Engineer: A tyrosine sits in a loop of this site, amid strands that carry both polar and greasy side chains. The target is the UPF0587 protein GA18326-like from Nicotiana, possibly just one domain of it.

Target sequence: MKFLLQISAELENVCSLRPDGNGGVNSVTMPYFFHLNCEKCGEITDEQCTYLNQRVNHKGKTYNHVLKCKGCDRVGTVKLISGSGKEYTAADSGAYVPLMVFDVEGLLMHRYVFNGGWEVFPVSGNSIKVNLVGGGFVGDGVAPPVVRNLRSRFVRK

Starting minibinder, 67 residues: MTEEELKKILKKKFPDEIIKKHQVKNVLQQIEIYKGEEKEGKKIKGTRKVSFGLDDEDFQKLVKEYQ

Co-folded model of the target and the binder:
């Protein structure tokens, strides 16, 4: 079952918000933090993390993540599919923008978690690696870069 | 084995790597799943690759240390 992760933010004095590192929205090292919901028993998992460069073999197939439901011991799998994401720009401010496709088996996507791995590109000055756990970022200076009202959703494809 | 114990082993093996908590948790989860599948008589074939350069040989050594 495929889910499209979409994000939205309100940007001030920011050209773009993107995953840090080489490749932007296709970065193979961008960590995605999320919770899952077990299809069998309804248990919500603790926070999970994966990225495009993680490879796990399970029963002869390769996935980005494999986990066991603590409620019923059912094994679920996560595969990330790049290519549908776009950079979050000032023109997108307030709107939802696609980031990554999650292809999951045995589980449902419950919630994305803003965390590390993000980089803010201000209208002036150097880019800033940020942790978005608090729901935003406020920079320094006279016209500080601001990221606020962070939201995310999974849309079933 | 605990996440703290596994982190110490990984730091010793990869002294120049920055090893993050989620990476340690992921490796531990993989070891536990592998041990469960091995107990069921299924031998897992394939490569495991994580960001800090853990290969299949290293993974198999970690599985042997799992208690």
């Amino acid at each position: 079952m495929k889910f499209l992760l979409q994000i939205s933010a309100e940007l001030e004095n920011v050209c773009s918000l993107r995953p840090d590192g080489n490749g932007g929205v296709n970065s193979v090292t961008m960590p995605y933090f999320f919770h899952l919901n077990c299809e069998k028993c309804g248990e919500i998992t603790d926070e999970q993390c994966t990225y495009l460069n993680q490879r796990v073999n399970h029963k002869g197939k390769t996935y980005n993540h494999v986990l066991k439901c603590k409620g019923c011991d059912r094994v679920g799998t996560v595969k990330l599919i790049s290519g549908s994401g776009k950079e979050y720009t000032a023109a997108d401010s307030g709107a939802y923008v696609p980031l990554m496709v999650f292809d999951v088996e045995g589980l449902l996507m419950h919630r994305y978690v803003f965390n590390g791995g993000w980089e803010v590109f201000p209208v002036s000055g150097n880019s800033i690696k940020v942790n978005l756990v608090g729901g935003g970022f406020v920079g320094d200076g006279v016209a500080p870069p601001v990221v606020r009202n962070l939201r995310s959703r999974f849309v079933r494809k | 084995m605990t996440e703290e114990e596994l982190k110490k082993i990984l730091k010793k093996k990869f002294p120049d790597e920055i090893i993050k908590k989620h990476q340690v948790k992921n490796v531990l989860q993989q070891i536990e799943i592998y041990k469960g599948e091995e107990k069921e008589g299924k031998k897992i074939k394939g490569t495991r690759k994580v960001s800090f350069g853990l290969d299949d040989e290293d993974f198999q050594k970690l599985v042997k240390e799992y208690q």

How does the binder sit?

Analyst: Its second helix lies across the site, while a short strand and nearby loops run alongside target residues Y51 to K59. All structures and binding outcomes here are computational estimates, and none has been measured.

Engineer: What comes of the first trial, with binder substitutions K25→G, E37→D and V50→T?

Analyst: It ranks worse, with no reliable pose. Originally K25 forms a salt bridge with target D46 and hydrogen-bonds to the backbone of target E47, E37 hydrogen-bonds to target H58, and V50 rests against target Q54. Glycine cannot supply the lysine's bonds, but the blame may be shared.

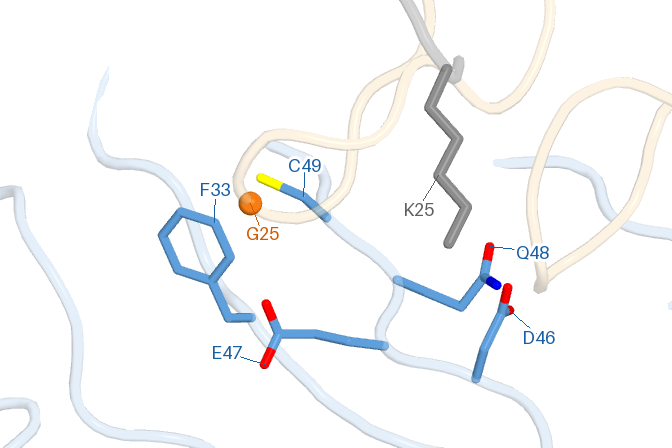
K25→G overlaid on the earlier pose near target D46 and E47, with the old side chain gray, the new orange and target residues blue. Here and below, any dashes link polar atoms that lie close in one sampled model; the discussion ignores those that don't recur across predictions.

Engineer: What about H22→L, Q29→N and K42→W?

Analyst: These are predicted to be harmful, and the placement becomes uncertain. The helix may miss H22's ring against target F33 and C49, or Q29's reach to hydrogen-bond with target Q48. Removing K42's positive charge near target K59 does not rescue the set.

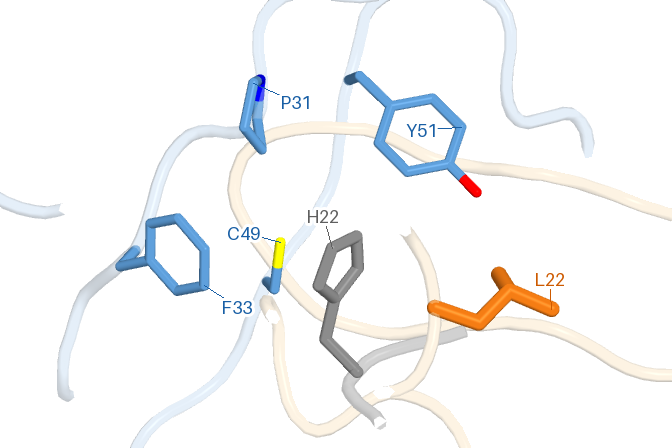
H22→L overlaid on the earlier pose, beside target F33 and C49.

Engineer: And K25→Y, N26→Q and G46→H?

Analyst: The variant ranks worse and finds no convincing pose. N26 hydrogen-bonds to target Q54 and the backbone of target C49, an arrangement that a longer amide might overshoot. K25's charge goes too, and histidine adds bulk where G46 grazed target N57.

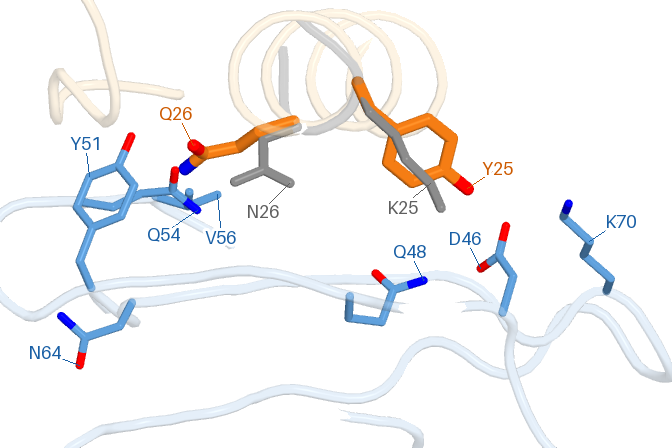
K25→Y and N26→Q overlaid on the earlier pose, near target D46 and Q54.

Engineer: How do K25→R, N26→R and R48→Y fare?

Analyst: They rank worse, without a dependable pose. Arginine preserves the charge that faced target D46, but is much larger than N26. Tyrosine replaces R48's side chain, which bonded to the backbone of target N57. The effects cannot be separated.

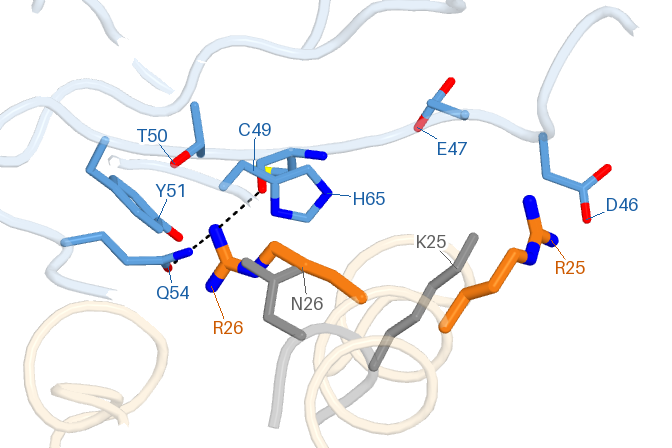
N26→R and K25→R near target D46, C49 and Q54.

Engineer: Suppose it is Q29→D, E37→S and K45→F?

Analyst: That combination is predicted to be harmful, leaving the docking unresolved. Shorter side chains may fail to reach target Q48 and H58. K45 bonded to target N57 through its backbone, so phenylalanine's effect is harder to judge.

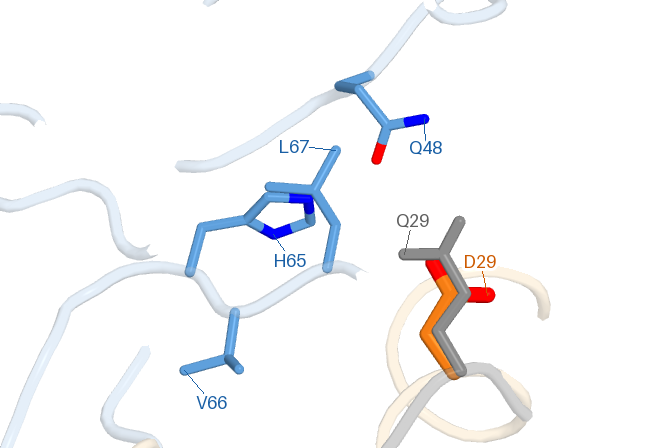
Q29→D overlaid on the earlier pose, beside target Q48 and H65.

Engineer: What of K42→L, R48→N and K49→Q?

Analyst: The trial ranks worse, and no clear pose emerges. These remove positive charges from the binder's loop and strand, where R48 bonded to target N57 and K49 paired backbones with target R55. The old contacts do not reveal which change matters.

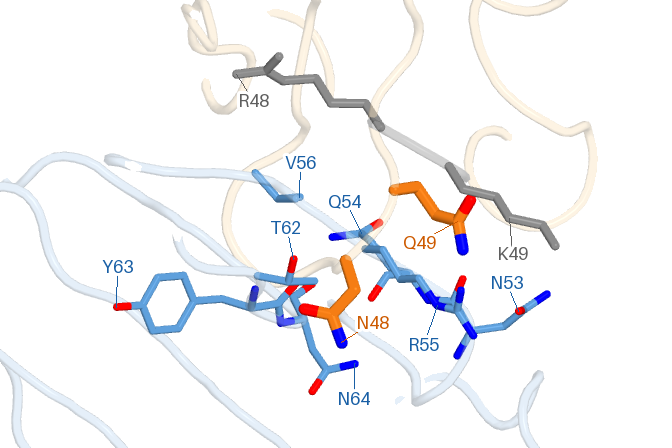
K49→Q and R48→N overlaid on the earlier pose, near target R55 and V56.

Engineer: And K49→Q with Q23→V and I44→H?

Analyst: Together they are predicted to be harmless, ranking about level, and the starting sequence remains the working design. Q49 only brushes target R55 and V56, losing the backbone pairing, and binder K45 loses its bond to target N57. V23 gives up a faint touch on target Y51, while position 44 grazes target K59 instead of N57. Those backbone bonds seem dispensable here.

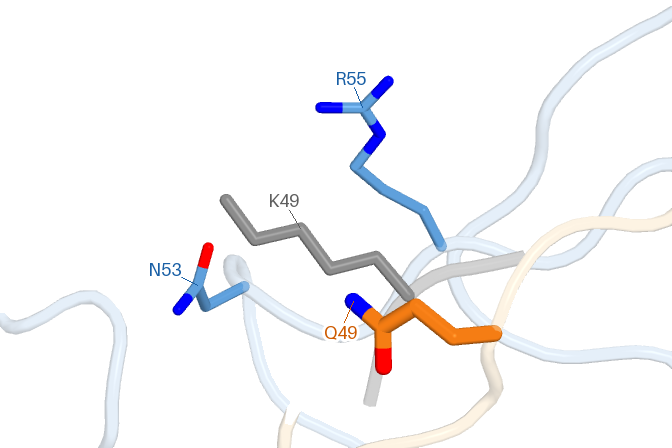
K49→Q beside target N53 and R55.

Engineer: Where do H22→M, E37→D and K42→I land?

Analyst: They rank worse, with the binder's position in doubt. Methionine lacks the ring that met target F33, and aspartate keeps E37's charge but has less reach toward target H58. Either could outweigh any relief of repulsion from target K59.

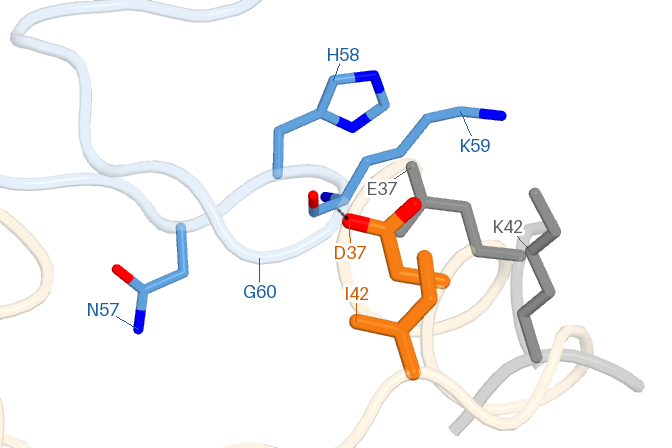
E37→D and K42→I near target H58 and K59.

Engineer: What does E37→Y do alone?

Analyst: It is predicted to be harmful, and suffices to unsettle the pose. Tyrosine can hydrogen-bond, but its bulky, neutral ring apparently cannot stand in for the flexible carboxylate at target H58.

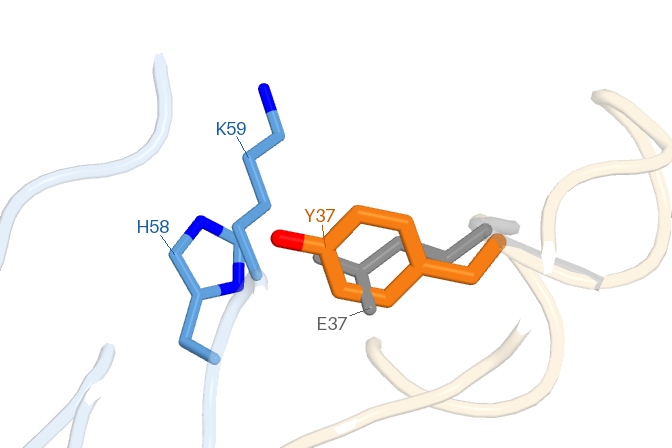
E37→Y overlaid on the earlier pose, beside target H58 and K59.

Engineer: And K25→A alone?

Analyst: It ranks worse, with no trustworthy pose. Alanine suits a helix, so the likelier cause is losing the amine that engaged both target D46 and the backbone of target E47.

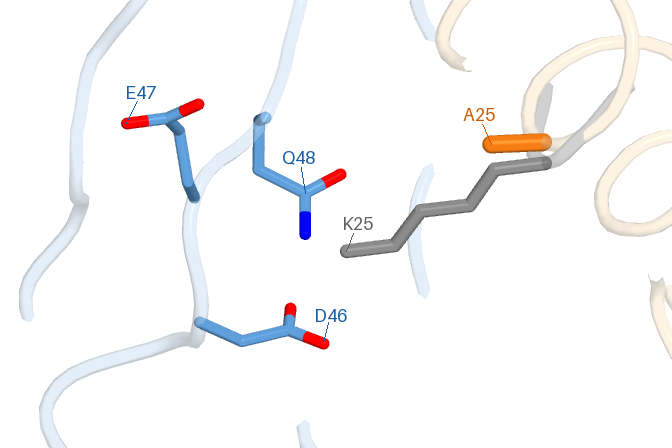
K25→A overlaid on the earlier pose, beside target D46 and E47.

Engineer: How about Q23→S, N26→Y and K49→R?

Analyst: The prediction is that they are harmful, and the pose is indefinite. Q23 only skimmed target Y51, and arginine could retain K49's backbone pairing. That makes the large ring replacing N26, beside target C49 and Q54, a plausible but unproven culprit.

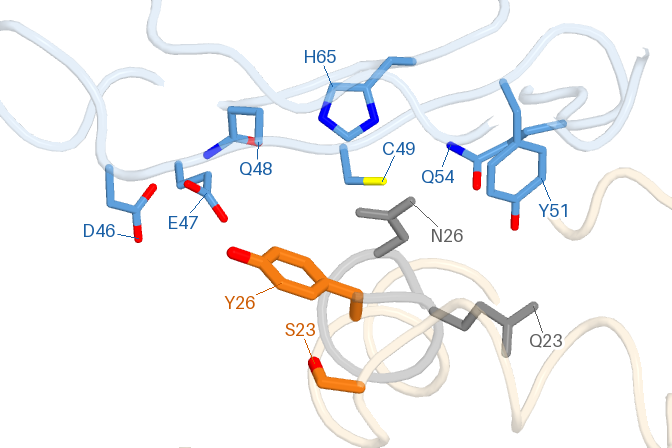
N26→Y and Q23→S overlaid on the earlier pose, near target C49, Y51 and Q54.

Engineer: What happens with just H22→V?

Analyst: The design ranks worse and loses its defined placement. Short, branched valine probably cannot cover target F33 and C49 as the flat histidine does. The leucine and methionine variants fit that reading, though they carried other changes.

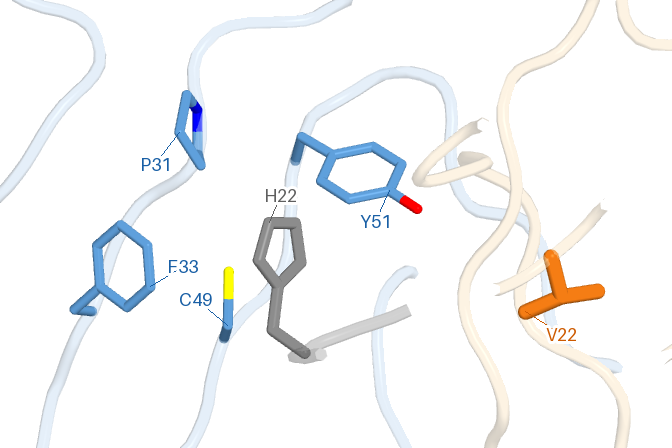
H22→V overlaid on the earlier pose, beside target F33 and C49.

Engineer: And K25→R, I33→K and E37→F?

Analyst: This set is predicted to be harmful, with no firm pose. It puts a charge where I33 nestled against hydrophobic target V66 and L67, removes the carboxylate facing target H58, and reshapes the partner of target D46. Any of these could contribute.

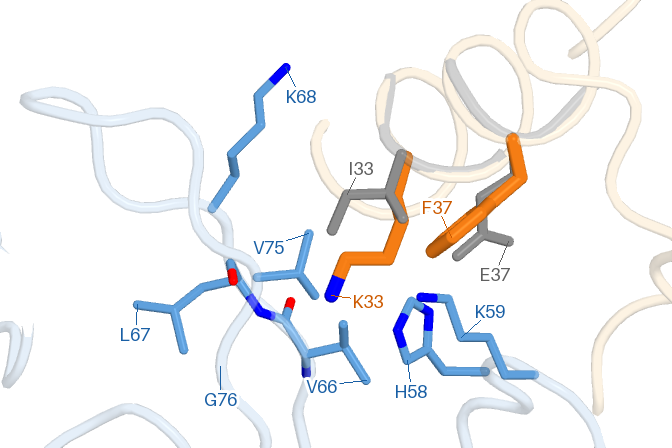
I33→K and E37→F overlaid on the earlier pose, near target H58, V66 and L67.

Engineer: What does Q30→F give?

Analyst: It ranks better and becomes the working design. Glutamine leaned on target V56, whereas phenylalanine also contacts target Q54, H65 and V66. The gain plausibly comes from burying more surface under a nonpolar side chain.

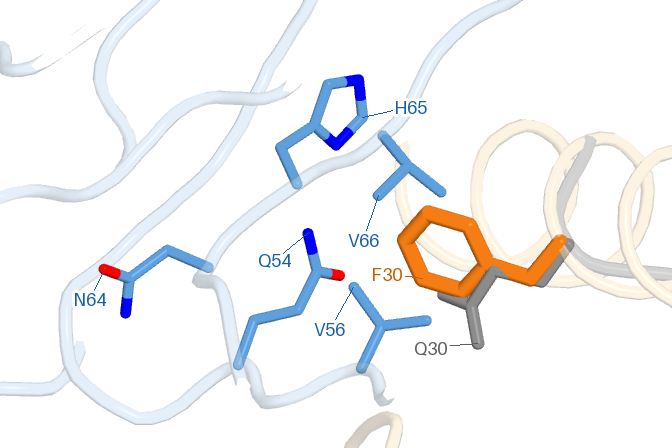
Q30→F among target Q54, V56, H65 and V66.

Engineer: On that background, what about K25→E, Q29→I and K49→E?

Analyst: They rank far worse, lacking any credible pose. Glutamates would face acidic target D46 and replace the lysine beside target R55, while isoleucine cannot make Q29's hydrogen bond to target Q48. Repulsion at position 25 is a reasonable suspect, but is not isolated.

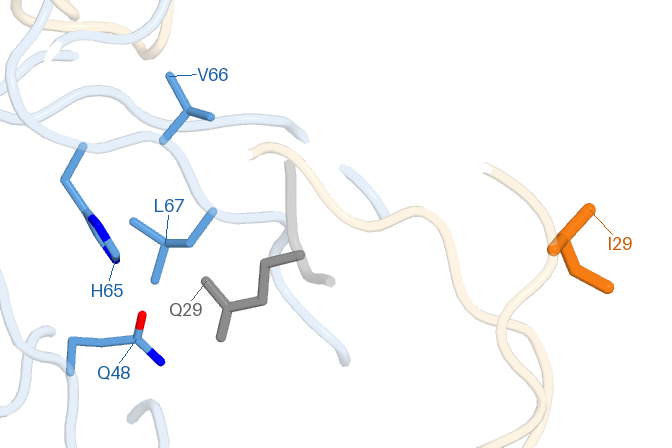
Q29→I overlaid on the earlier pose, near target Q48 and V66.

Engineer: And G36→S, K45→H and R48→Y?

Analyst: These are predicted to be helpful, and all join the working design. S36 hydrogen-bonds to target K68, where glycine had no stable contact. H45 grazes target N57, which K45 no longer held in the working design. Y48 settles against that same N57, where R48 had only light contacts. The credit is collective, though R48→Y also appeared in a set that ranked worse, so context matters.

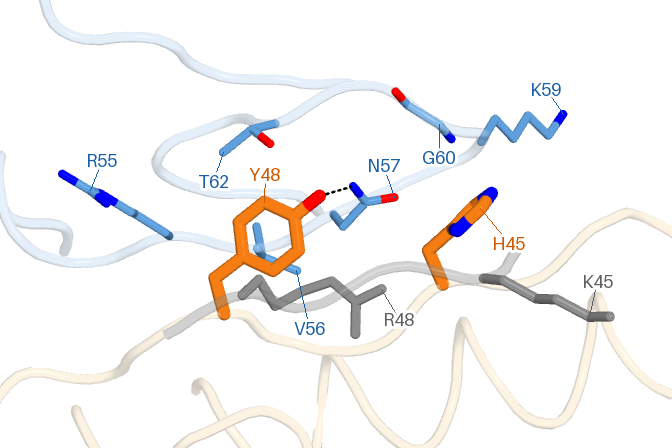
R48→Y and K45→H near target R55, V56 and N57.

Engineer: What does V50→G change?

Analyst: It is predicted to be harmless, ranking about the same, so valine stays. A slight touch on target Q54 gives way to slight touches on target Y51 and N53, suggesting that this side chain contributes little.

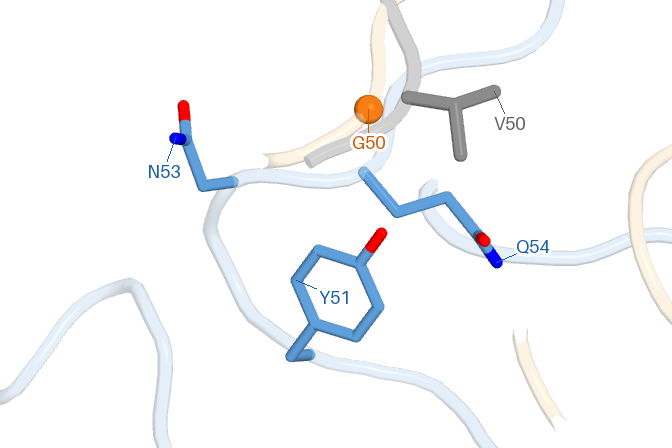
V50→G near target Y51, N53 and Q54.

Engineer: How about F30→I, E32→D and T47→E?

Analyst: The variant ranks better and becomes the working design. D32 forms a salt bridge with target K68, where E32 had no lasting contact. E47 replaces threonine's glancing contacts with a salt bridge to target R55 and backbone pairing with target N57. I30 retains only target V56 from phenylalanine's broader footprint, so it may be tolerated rather than beneficial. Elsewhere, binder Q23 now lies against target Y51, binder Y34 bonds to the backbone of target N57, and binder Y48 bonds to target Q54. No substitution can take sole credit.

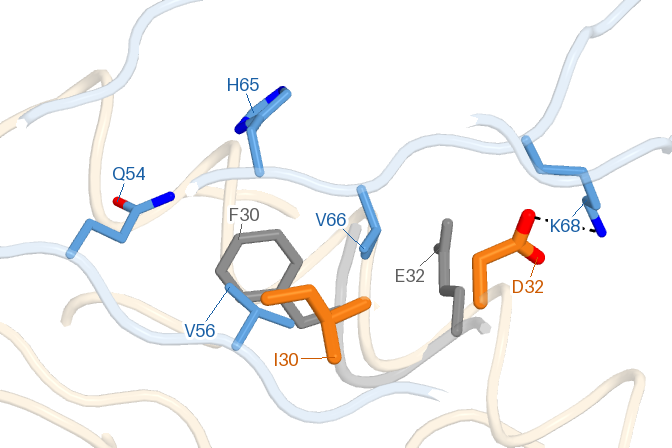
F30→I and E32→D near target V56, V66 and K68.

Engineer: Which design is best overall?

Analyst: That one, which ranks far better than the start and has a confidently predicted interface. It carries Q30→I, E32→D, G36→S, K45→H, T47→E and R48→Y.

Final sequence: MTEEELKKILKKKFPDEIIKKHQVKNVLQIIDIYKSEEKEGKKIHGEYKVSFGLDDEDFQKLVKEYQ

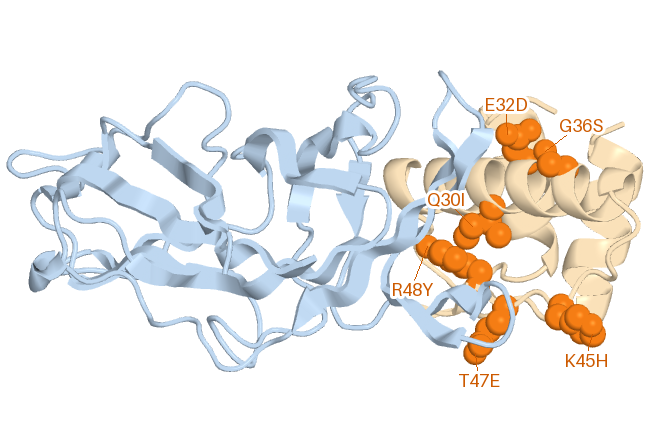
The final complex, with the target pale blue, the binder pale orange and side chains that differ from the start as orange spheres.

Engineer: So what does this target want from a binder?

Analyst: The predictions favor keeping binder H22 against target F33 and C49, K25 at target D46, and E37 at target H58, since a lone substitution at each ranks worse. They also favor a nonpolar residue at binder position 30, over target V56.

With evidence only from grouped changes, they favor the binder's amides N26 and Q29, facing target Q54 and Q48, and hydrophobic I33 over target V66 and L67. The same caveat applies to binder D32 and S36 at target K68, binder E47 at target R55, and binder Y48 against target Q54 and V56. Binder position 50 looks permissive. The changes to avoid are those that shrink H22, strip or reverse K25's charge, or put a ring in place of E37, and probably those that enlarge N26 or charge position 33.